# Editing a nanobody against RsfS

The target is the ribosomal silencing factor RsfS from Micrococcaceae.

Target sequence: MGAHADSIALVHAAALAASEKKAENQVALDVADRLGVTDAFLIVSGSSEPQVNAIVDEIQAKLLEKFDLRPVRREGFGMGRWVLLDYGDVVVHVQHQEDRVFYALERLWADCPVIDLPTEVAQEQH

Starting nanobody, numbered sequentially along the chain: QLQLQESGPGLVKPSETLSLTCTVSGGSISIKDVLEGWIRQPPGKGLEWIGHINNNGKTSYNPSLENRVTISVDTSKNQFSLKLSSVTAADTAVYYCARHEVRIINGRLEFKLYRGQGTLVTVSS

Modelled complex:
């Protein structure tokens, strides 16, 4: 059983929001079968602390606007290094590019299916 | 509480094997959903990912280094290790160990990040 369509829709909206702030290296992973408590991760990077914060702000604004959703939990907010936005079924990680290299978050779940991102996002990553 | 400490020789001769150990204290190396690995920064350059090993022993290595690198775990000593063979001056760098873990605590998904302070390894005659 994979991630629900509602979770995929959240991932897509968050990824498009992140692209509006020029987020890099966007990866979405279907972790539903492995974790159970969460369906999907979206992992994106910014090249500077202010850019990380801008990406975080845009994601929150878009998900509130489109789905009336606020994170149930935030960690690292305002610090511009690694910000976690927990929406329950979807967890969004916005990392400074250095922390992306150090922790390689997506590699822990390399055996999980990749969630395809909208064409606009995918074209920017290529 | 949980801490990572790199250890190993600070000087390695060309063509030999660079060998580093990361000791985990304040926690167990073998837990579900953990990734442990090595990163380096050559002088005046950016960070370079070397590789990681997960809780099942599966490794992933930087393709540019994969023919020379081995990462392993010794659960009895609560340590994970890096070996980089056939070193040259280009392998001179500060080497860091790092750990990423995921837990479910009180029904919440929690991510923990740990980073060693780094150790300089110089490759020189």
């Amino acid at each position: 059983m994979g991630a629900h369509a509602d979770s995929i829709a959240l991932v897509h909206a968050a990824a498009l929001a992140a692209s509006e702030k020029k987020a890099e290296n966007q990866v979405a992973l279907d972790v539903a079968d492995r974790l159970g408590v969460t369906d999907a991760f979206l992992i994106v990077s910014g090249s500077s602390e202010p850019q990380v914060n801008a990406i975080v702000d845009e994601i929150q604004a878009k998900l509130l606007e489109k789905f009336d959703l606020r994170p149930v939990r935030r960690e690292g907010f305002g610090m511009g290094r690694w910000v976690l936005l927990d929406y329950g079924d979807v967890v969004v990680h916005v990392q400074h590019q250095e922390d992306r290299v150090f922790y390689a978050l997506e590699r822990l779940w390399a055996d999980c299916p990749v969630i395809d991102l909208p064409t606009e996002v995918a074209q920017e990553q290529h | 509480q949980l801490q990572l400490q790199e250890s190993g020789p600070g000087l390695v001769k060309p063509s030999e094997t660079l060998s580093l150990t990361c000791t985990v204290s304040g926690g167990s190396i073998s837990i579900k959903d953990v990734l442990e690995g090595w990163i380096r920064q050559p002088p005046g350059k950016g960070l370079e990912w070397i590789g990681h090993i997960n809780n099942n022993g599966k490794t992933s290595y930087n393709p540019s280094l994969e023919n020379r690198v081995t990462i392993s775990v010794d659960t009895s000593k609560n340590q994970f290790s890096l070996k980089l063979s056939s070193v040259t001056a280009a392998d001179t760098a500060v080497y860091y160990c790092a750990r990423h873990e995921v837990r479910i605590i009180n029904g919440r998904l929690e991510f923990k990040l740990y980073r060693g302070q780094g150790t300089l390894v110089t490759v020189s005659s």

All structures and effects described here were computed, not measured by experiment.

## Trial 1: F111Y/L113D

With F111Y/L113D, predicted binding dropped sharply from that of the starting design. The binder's CDR3 had set F111 among target residues F41, L84, H93, L105 and W109, and L113 against the target's W82 and Y103. The variant could not be placed reliably. Burying a hydroxyl and a carboxylate in such hydrophobic surroundings was probably costly, though the two effects could not be separated.

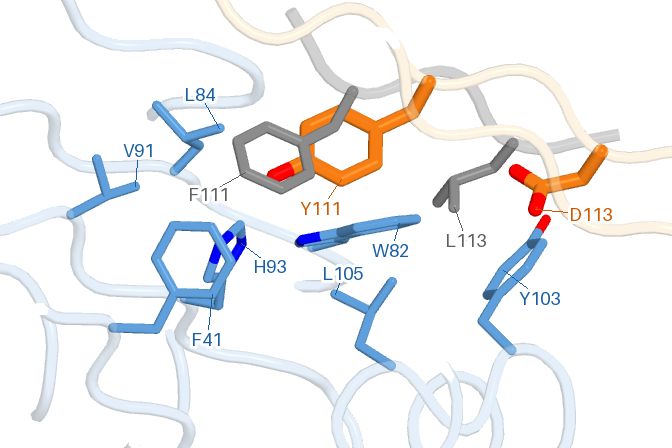
F111Y/L113D near target F41, W82 and Y103, with old side chains gray, new ones orange and target residues blue. Here and below, any dashes link polar atoms that lie close in one sampled model; the text goes by what most predictions agree on, which may be fewer bonds.

## Trial 2: L35M/L113I

Modelled affinity decreased following L35M/L113I. The binder's L35, in CDR1, had rested on target L108, and L113 on target W82 and Y103. Both replacements stayed hydrophobic, so shape may have mattered, but there was no dependable pose to inspect.

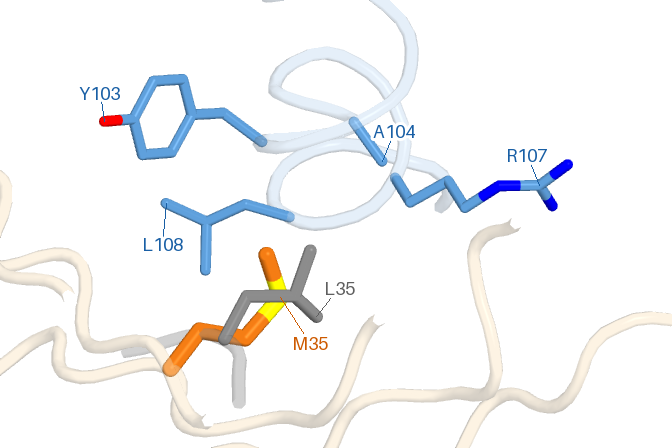
L35M beside target R107 and L108.

## Trial 3: V102L/L109G

Against the starting design, V102L/L109G was predicted to be much weaker. In CDR3, V102 had touched target W109, while L109 had nestled among target L35, V37, T38 and F41 and made a backbone hydrogen bond to target R73. No convincing complex emerged. Losing that well-packed leucine was a plausible cause, although crowding at 102 could have contributed.

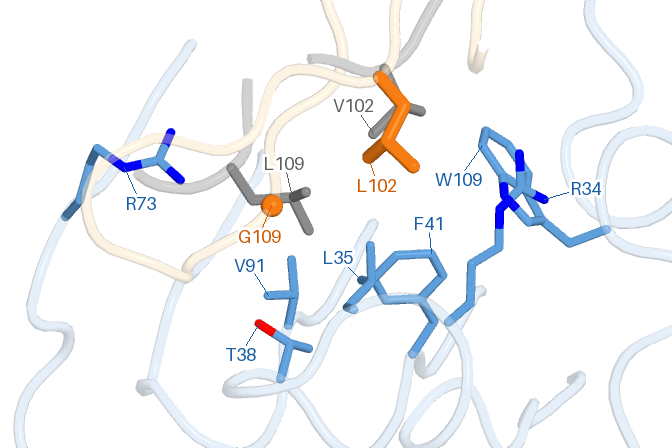
V102L/L109G with target L35, F41, R73 and W109.

## Trial 4: A98W/L109W

With A98W/L109W, the modelled association deteriorated badly. The binder's small A98 had lain against target Y103, and L109 in the pocket beside target F41. The variant's placement was uncertain; presumably at least one site lacked room for an indole.

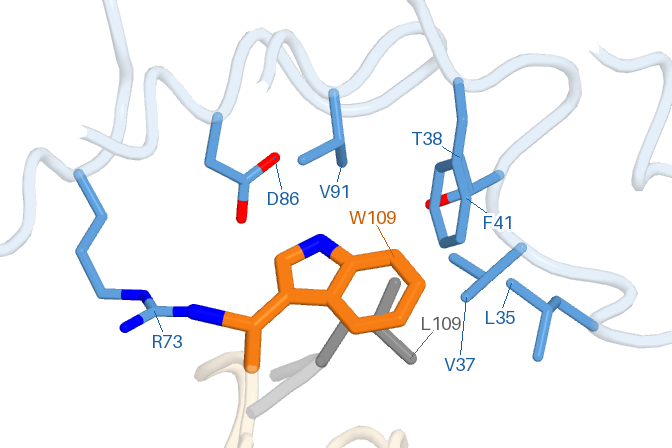
L109W among target L35, V37, T38 and F41.

## Trial 5: S60D/G107D

S60D/G107D raised predicted binding. In CDR2, S60 had only grazed target R107, whereas D60 formed a salt bridge with it. In CDR3, G107 had lacked a steady partner, and D107 merely brushed target V37. The new charge pair seemed the likelier contributor, though it was not tested alone. Both edits were carried forward.

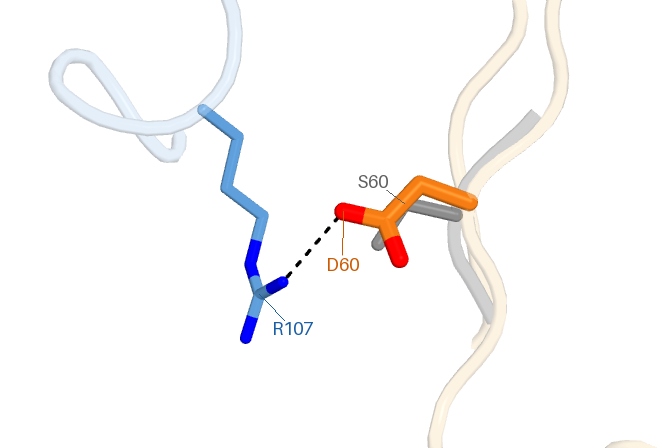
S60D beside target R107.

## Trial 6: D33S/L109M

Computed affinity following D33S/L109M fell below that of the best design so far. S33, in CDR1, gave up the salt bridge to target R34 and scarcely reached target L108. M109 kept the backbone hydrogen bond and the packing with target L35 and V37, but lost T38 and F41. A new contact between binder R108 and target V72 evidently did not compensate.

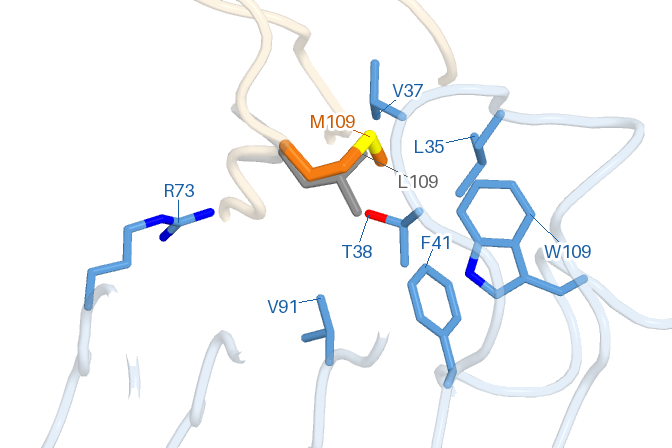
L109M among target L35, V37, T38 and F41.

## Trial 7: A98Q/D107V

A98Q/D107V came out far weaker in the prediction. The binder's A98 had been sitting against target F102, while D107 was peripheral. No trustworthy pose resulted, but a long polar side chain probably fitted poorly where a methyl had met an aromatic ring.

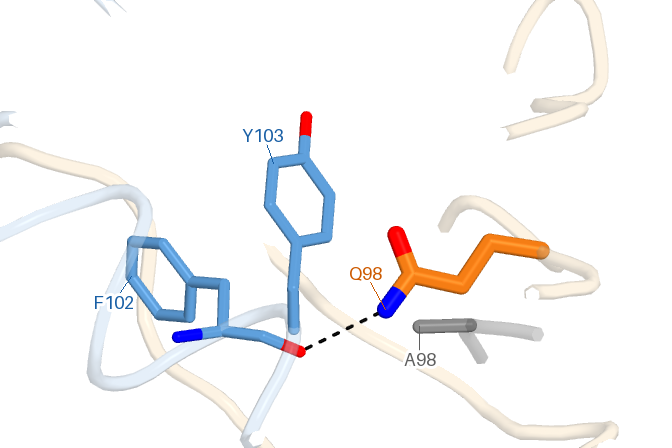
A98Q beside target F102 and Y103.

## Trial 8: I104V/L113F

With I104V/L113F, the modelled association worsened. V104 retained the isoleucine's contact with target V37. F113 stayed on target Y103 but exchanged W82 for F102. Elsewhere, binder H100 gained packing and a backbone-directed hydrogen bond with target Y103, while framework L47 lost target E98. The larger ring may have shifted the fit unfavorably.

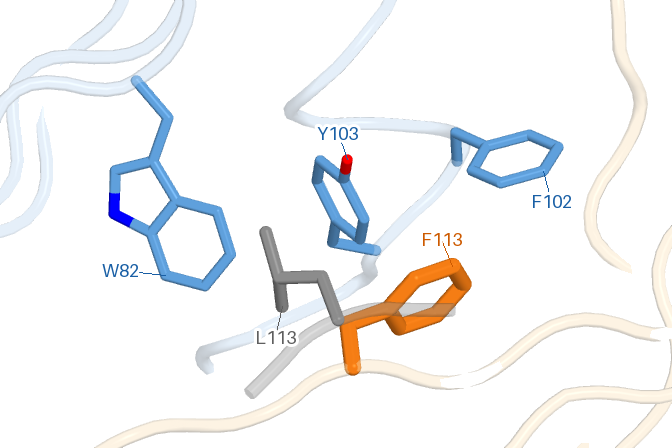
L113F with target W82, F102 and Y103.

## Trial 9: D33Y/V34S

D33Y/V34S raised predicted binding substantially. Y33 traded the salt bridge with target R34 for a hydrogen bond to its backbone and packing against target R34, L35 and W109. S34, like the valine, only skimmed target L108. Binder A98 and H100 gained target Y103 and L108 respectively, and F111 exchanged target L105 for V91. Broad aromatic packing was the most plausible benefit, but the serine's share was unknown. Both edits were kept.

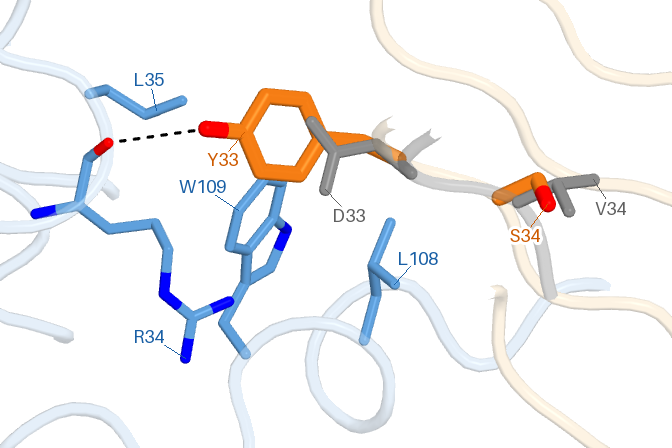
D33Y/V34S near target R34, L35, L108 and W109.

## Trial 10: N54D/I104V

Predicted affinity was essentially maintained following N54D/I104V, and the edits were not adopted. Binder position 54 remained at the fringe of target L108, and V104 still reached target V37. The valine's apparent harmlessness here suggested that L113F had been the liability in trial 8.

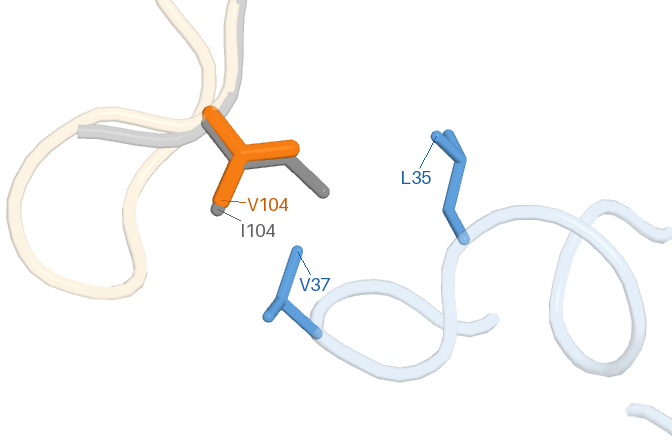
I104V beside target L35 and V37.

## Trial 11: N55D/H100Q

Against the best design so far, N55D/H100Q was predicted to be weaker. Binder position 55 went from grazing target L108 to a salt bridge with target R34. Q100 kept the histidine's packing on target L105 and L108 and hydrogen-bonded to the backbone of target Y103 and A104, while binder L113 gained target L105. These apparent gains did not explain the decline.

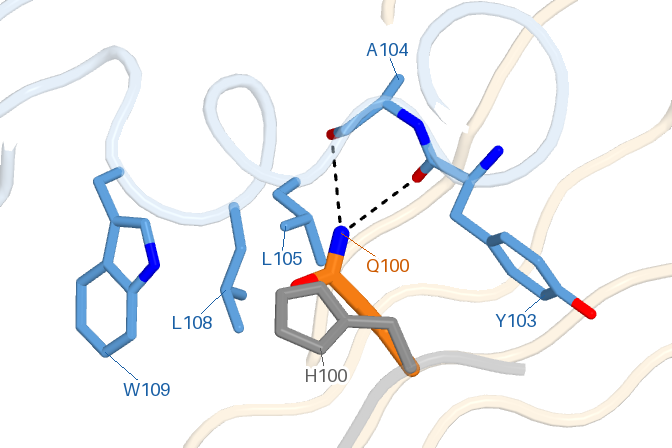
H100Q with target Y103, A104, L105 and L108.

## Trial 12: L35A/V102Y

With L35A/V102Y, the computed association deteriorated markedly. Binder A35 held target L108 but lost R107. Y102 added target F41 and L105 and a hydrogen bond to its existing partner, W109, and framework W49 gained target A104. However, binder Y33 lost its packing on target R34 and W109, and H100 lost target L105. The bulky tyrosine may have made its contacts at its neighbors' expense.

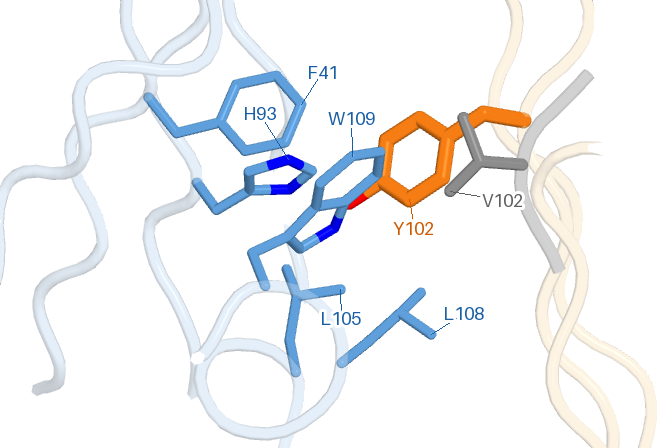
V102Y among target F41, L105 and W109.

## Trial 13: N55D/L109A

N55D/L109A lowered predicted binding. D55 again paired with target R34. A109 preserved the backbone hydrogen bond to target R73 but lost all the leucine's packing, although binder I104 picked up target L35. The added salt bridge apparently could not repay an emptied hydrophobic pocket.

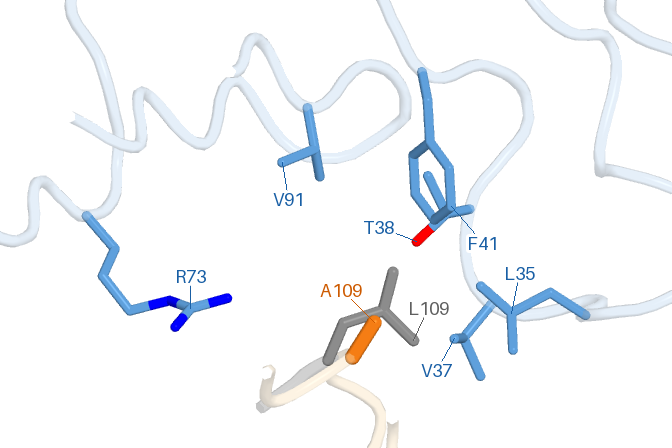
L109A with target L35, V37, F41 and R73.

## Trial 14: E36S/L113G

Modelled affinity increased following E36S/L113G. Binder position 36 made no lasting target contact before or after, and G113 hardly reached target W82 and Y103, where leucine had packed. Binder H100 gained packing on target Y103 and a hydrogen bond to its backbone, while F111 lost target V91 and R115 lost target Y103. Glycine may have let the loop settle, or removing the glutamate may have helped indirectly; the same H100 contacts had not sufficed in trial 8. Both edits were carried forward.

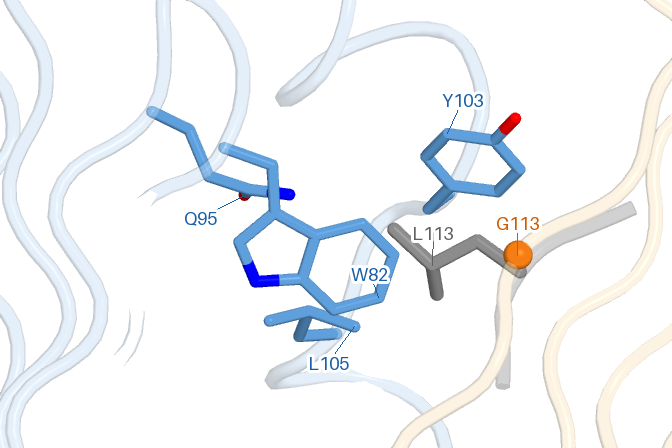
L113G beside target W82 and Y103.

## Trial 15: Y33N/L35N

Y33N/L35N was weaker, by prediction, than the best design so far. N33 hydrogen-bonded to target R34 and still touched W109, but lost the ring's packing on target R34 and L35. Binder N35 remained against target L108. Small amides probably covered these nonpolar surfaces less well.

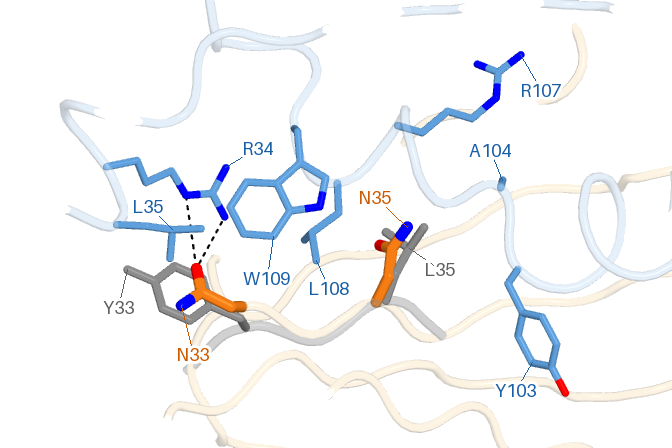
Y33N/L35N near target R34, L35, L108 and W109.

## Trial 16: Y33D/E110W

With Y33D/E110W, the modelled association held about steady, and neither edit was kept. D33 surrendered the aromatic packing and restored the salt bridge to target R34. W110 lay against target R73, which the glutamate had barely met. Binder H100 gained target W82, and F111 gained target L105 and a backbone hydrogen bond to target E75. Gains along CDR3 may have offset a loss at 33.

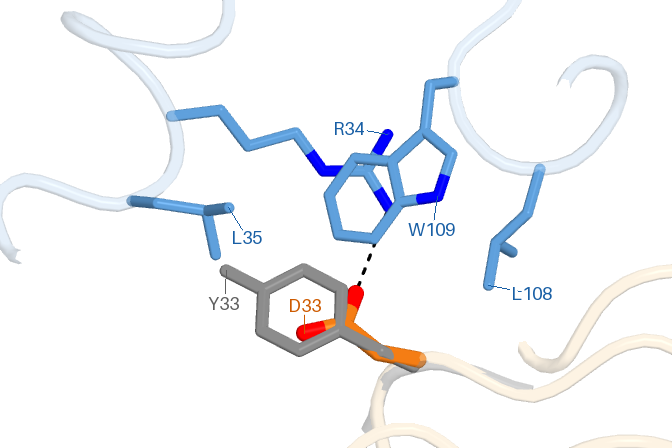
Y33D beside target R34, L35 and W109.

## Trial 17: H100W/L109I

H100W/L109I cut predicted binding steeply. W100 kept the histidine's contacts and added target W109, but binder A98 lost target Y103. I109 lost only target T38. Such modest changes did not account for the size of the drop, though strain from the indole or the branched isoleucine was possible.

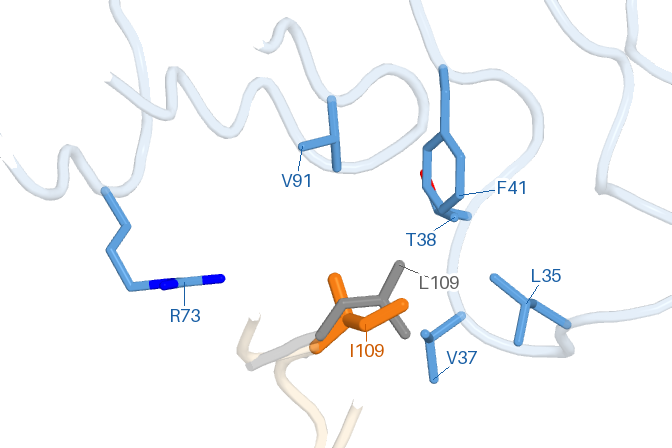
L109I among target L35, V37, T38 and F41.

## What RsfS wants from a binder

The best design overall came from trial 14. It carried D33Y/V34S/E36S/S60D/G107D/L113G, had a confidently modelled interface, and was predicted to bind far better than the start.

Final sequence: QLQLQESGPGLVKPSETLSLTCTVSGGSISIKYSLSGWIRQPPGKGLEWIGHINNNGKTDYNPSLENRVTISVDTSKNQFSLKLSSVTAADTAVYYCARHEVRIINDRLEFKGYRGQGTLVTVSS

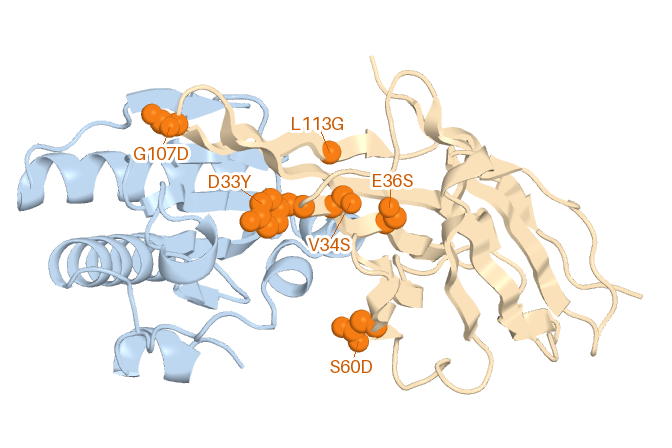
The final complex, with the target pale blue, the binder pale orange and side chains that differ from the start as orange spheres.

The predictions favored a closely fitted, largely hydrophobic CDR3: L109 in the pocket of target L35, V37, T38 and F41; F111 against target F41, W82, L84 and H93; V102 on target W109; and H100 along target Y103, L105 and L108. A small A98 joined framework I39, L47, Y96 and R115 around target F102. Beyond that core, they favored an aromatic at 33 over target R34 and W109, leucine at 35 against target L108, and an acid at 60 facing target R107. At 113, glycine paired with E36S did better than leucine.

The predictions disfavored every pair of edits that replaced binder L109 or L35, enlarged A98 or V102, or altered H100 or F111, although paired edits left individual blame uncertain. Extra hydrogen bonds and salt bridges did not reliably raise predicted affinity when the core was changed alongside them.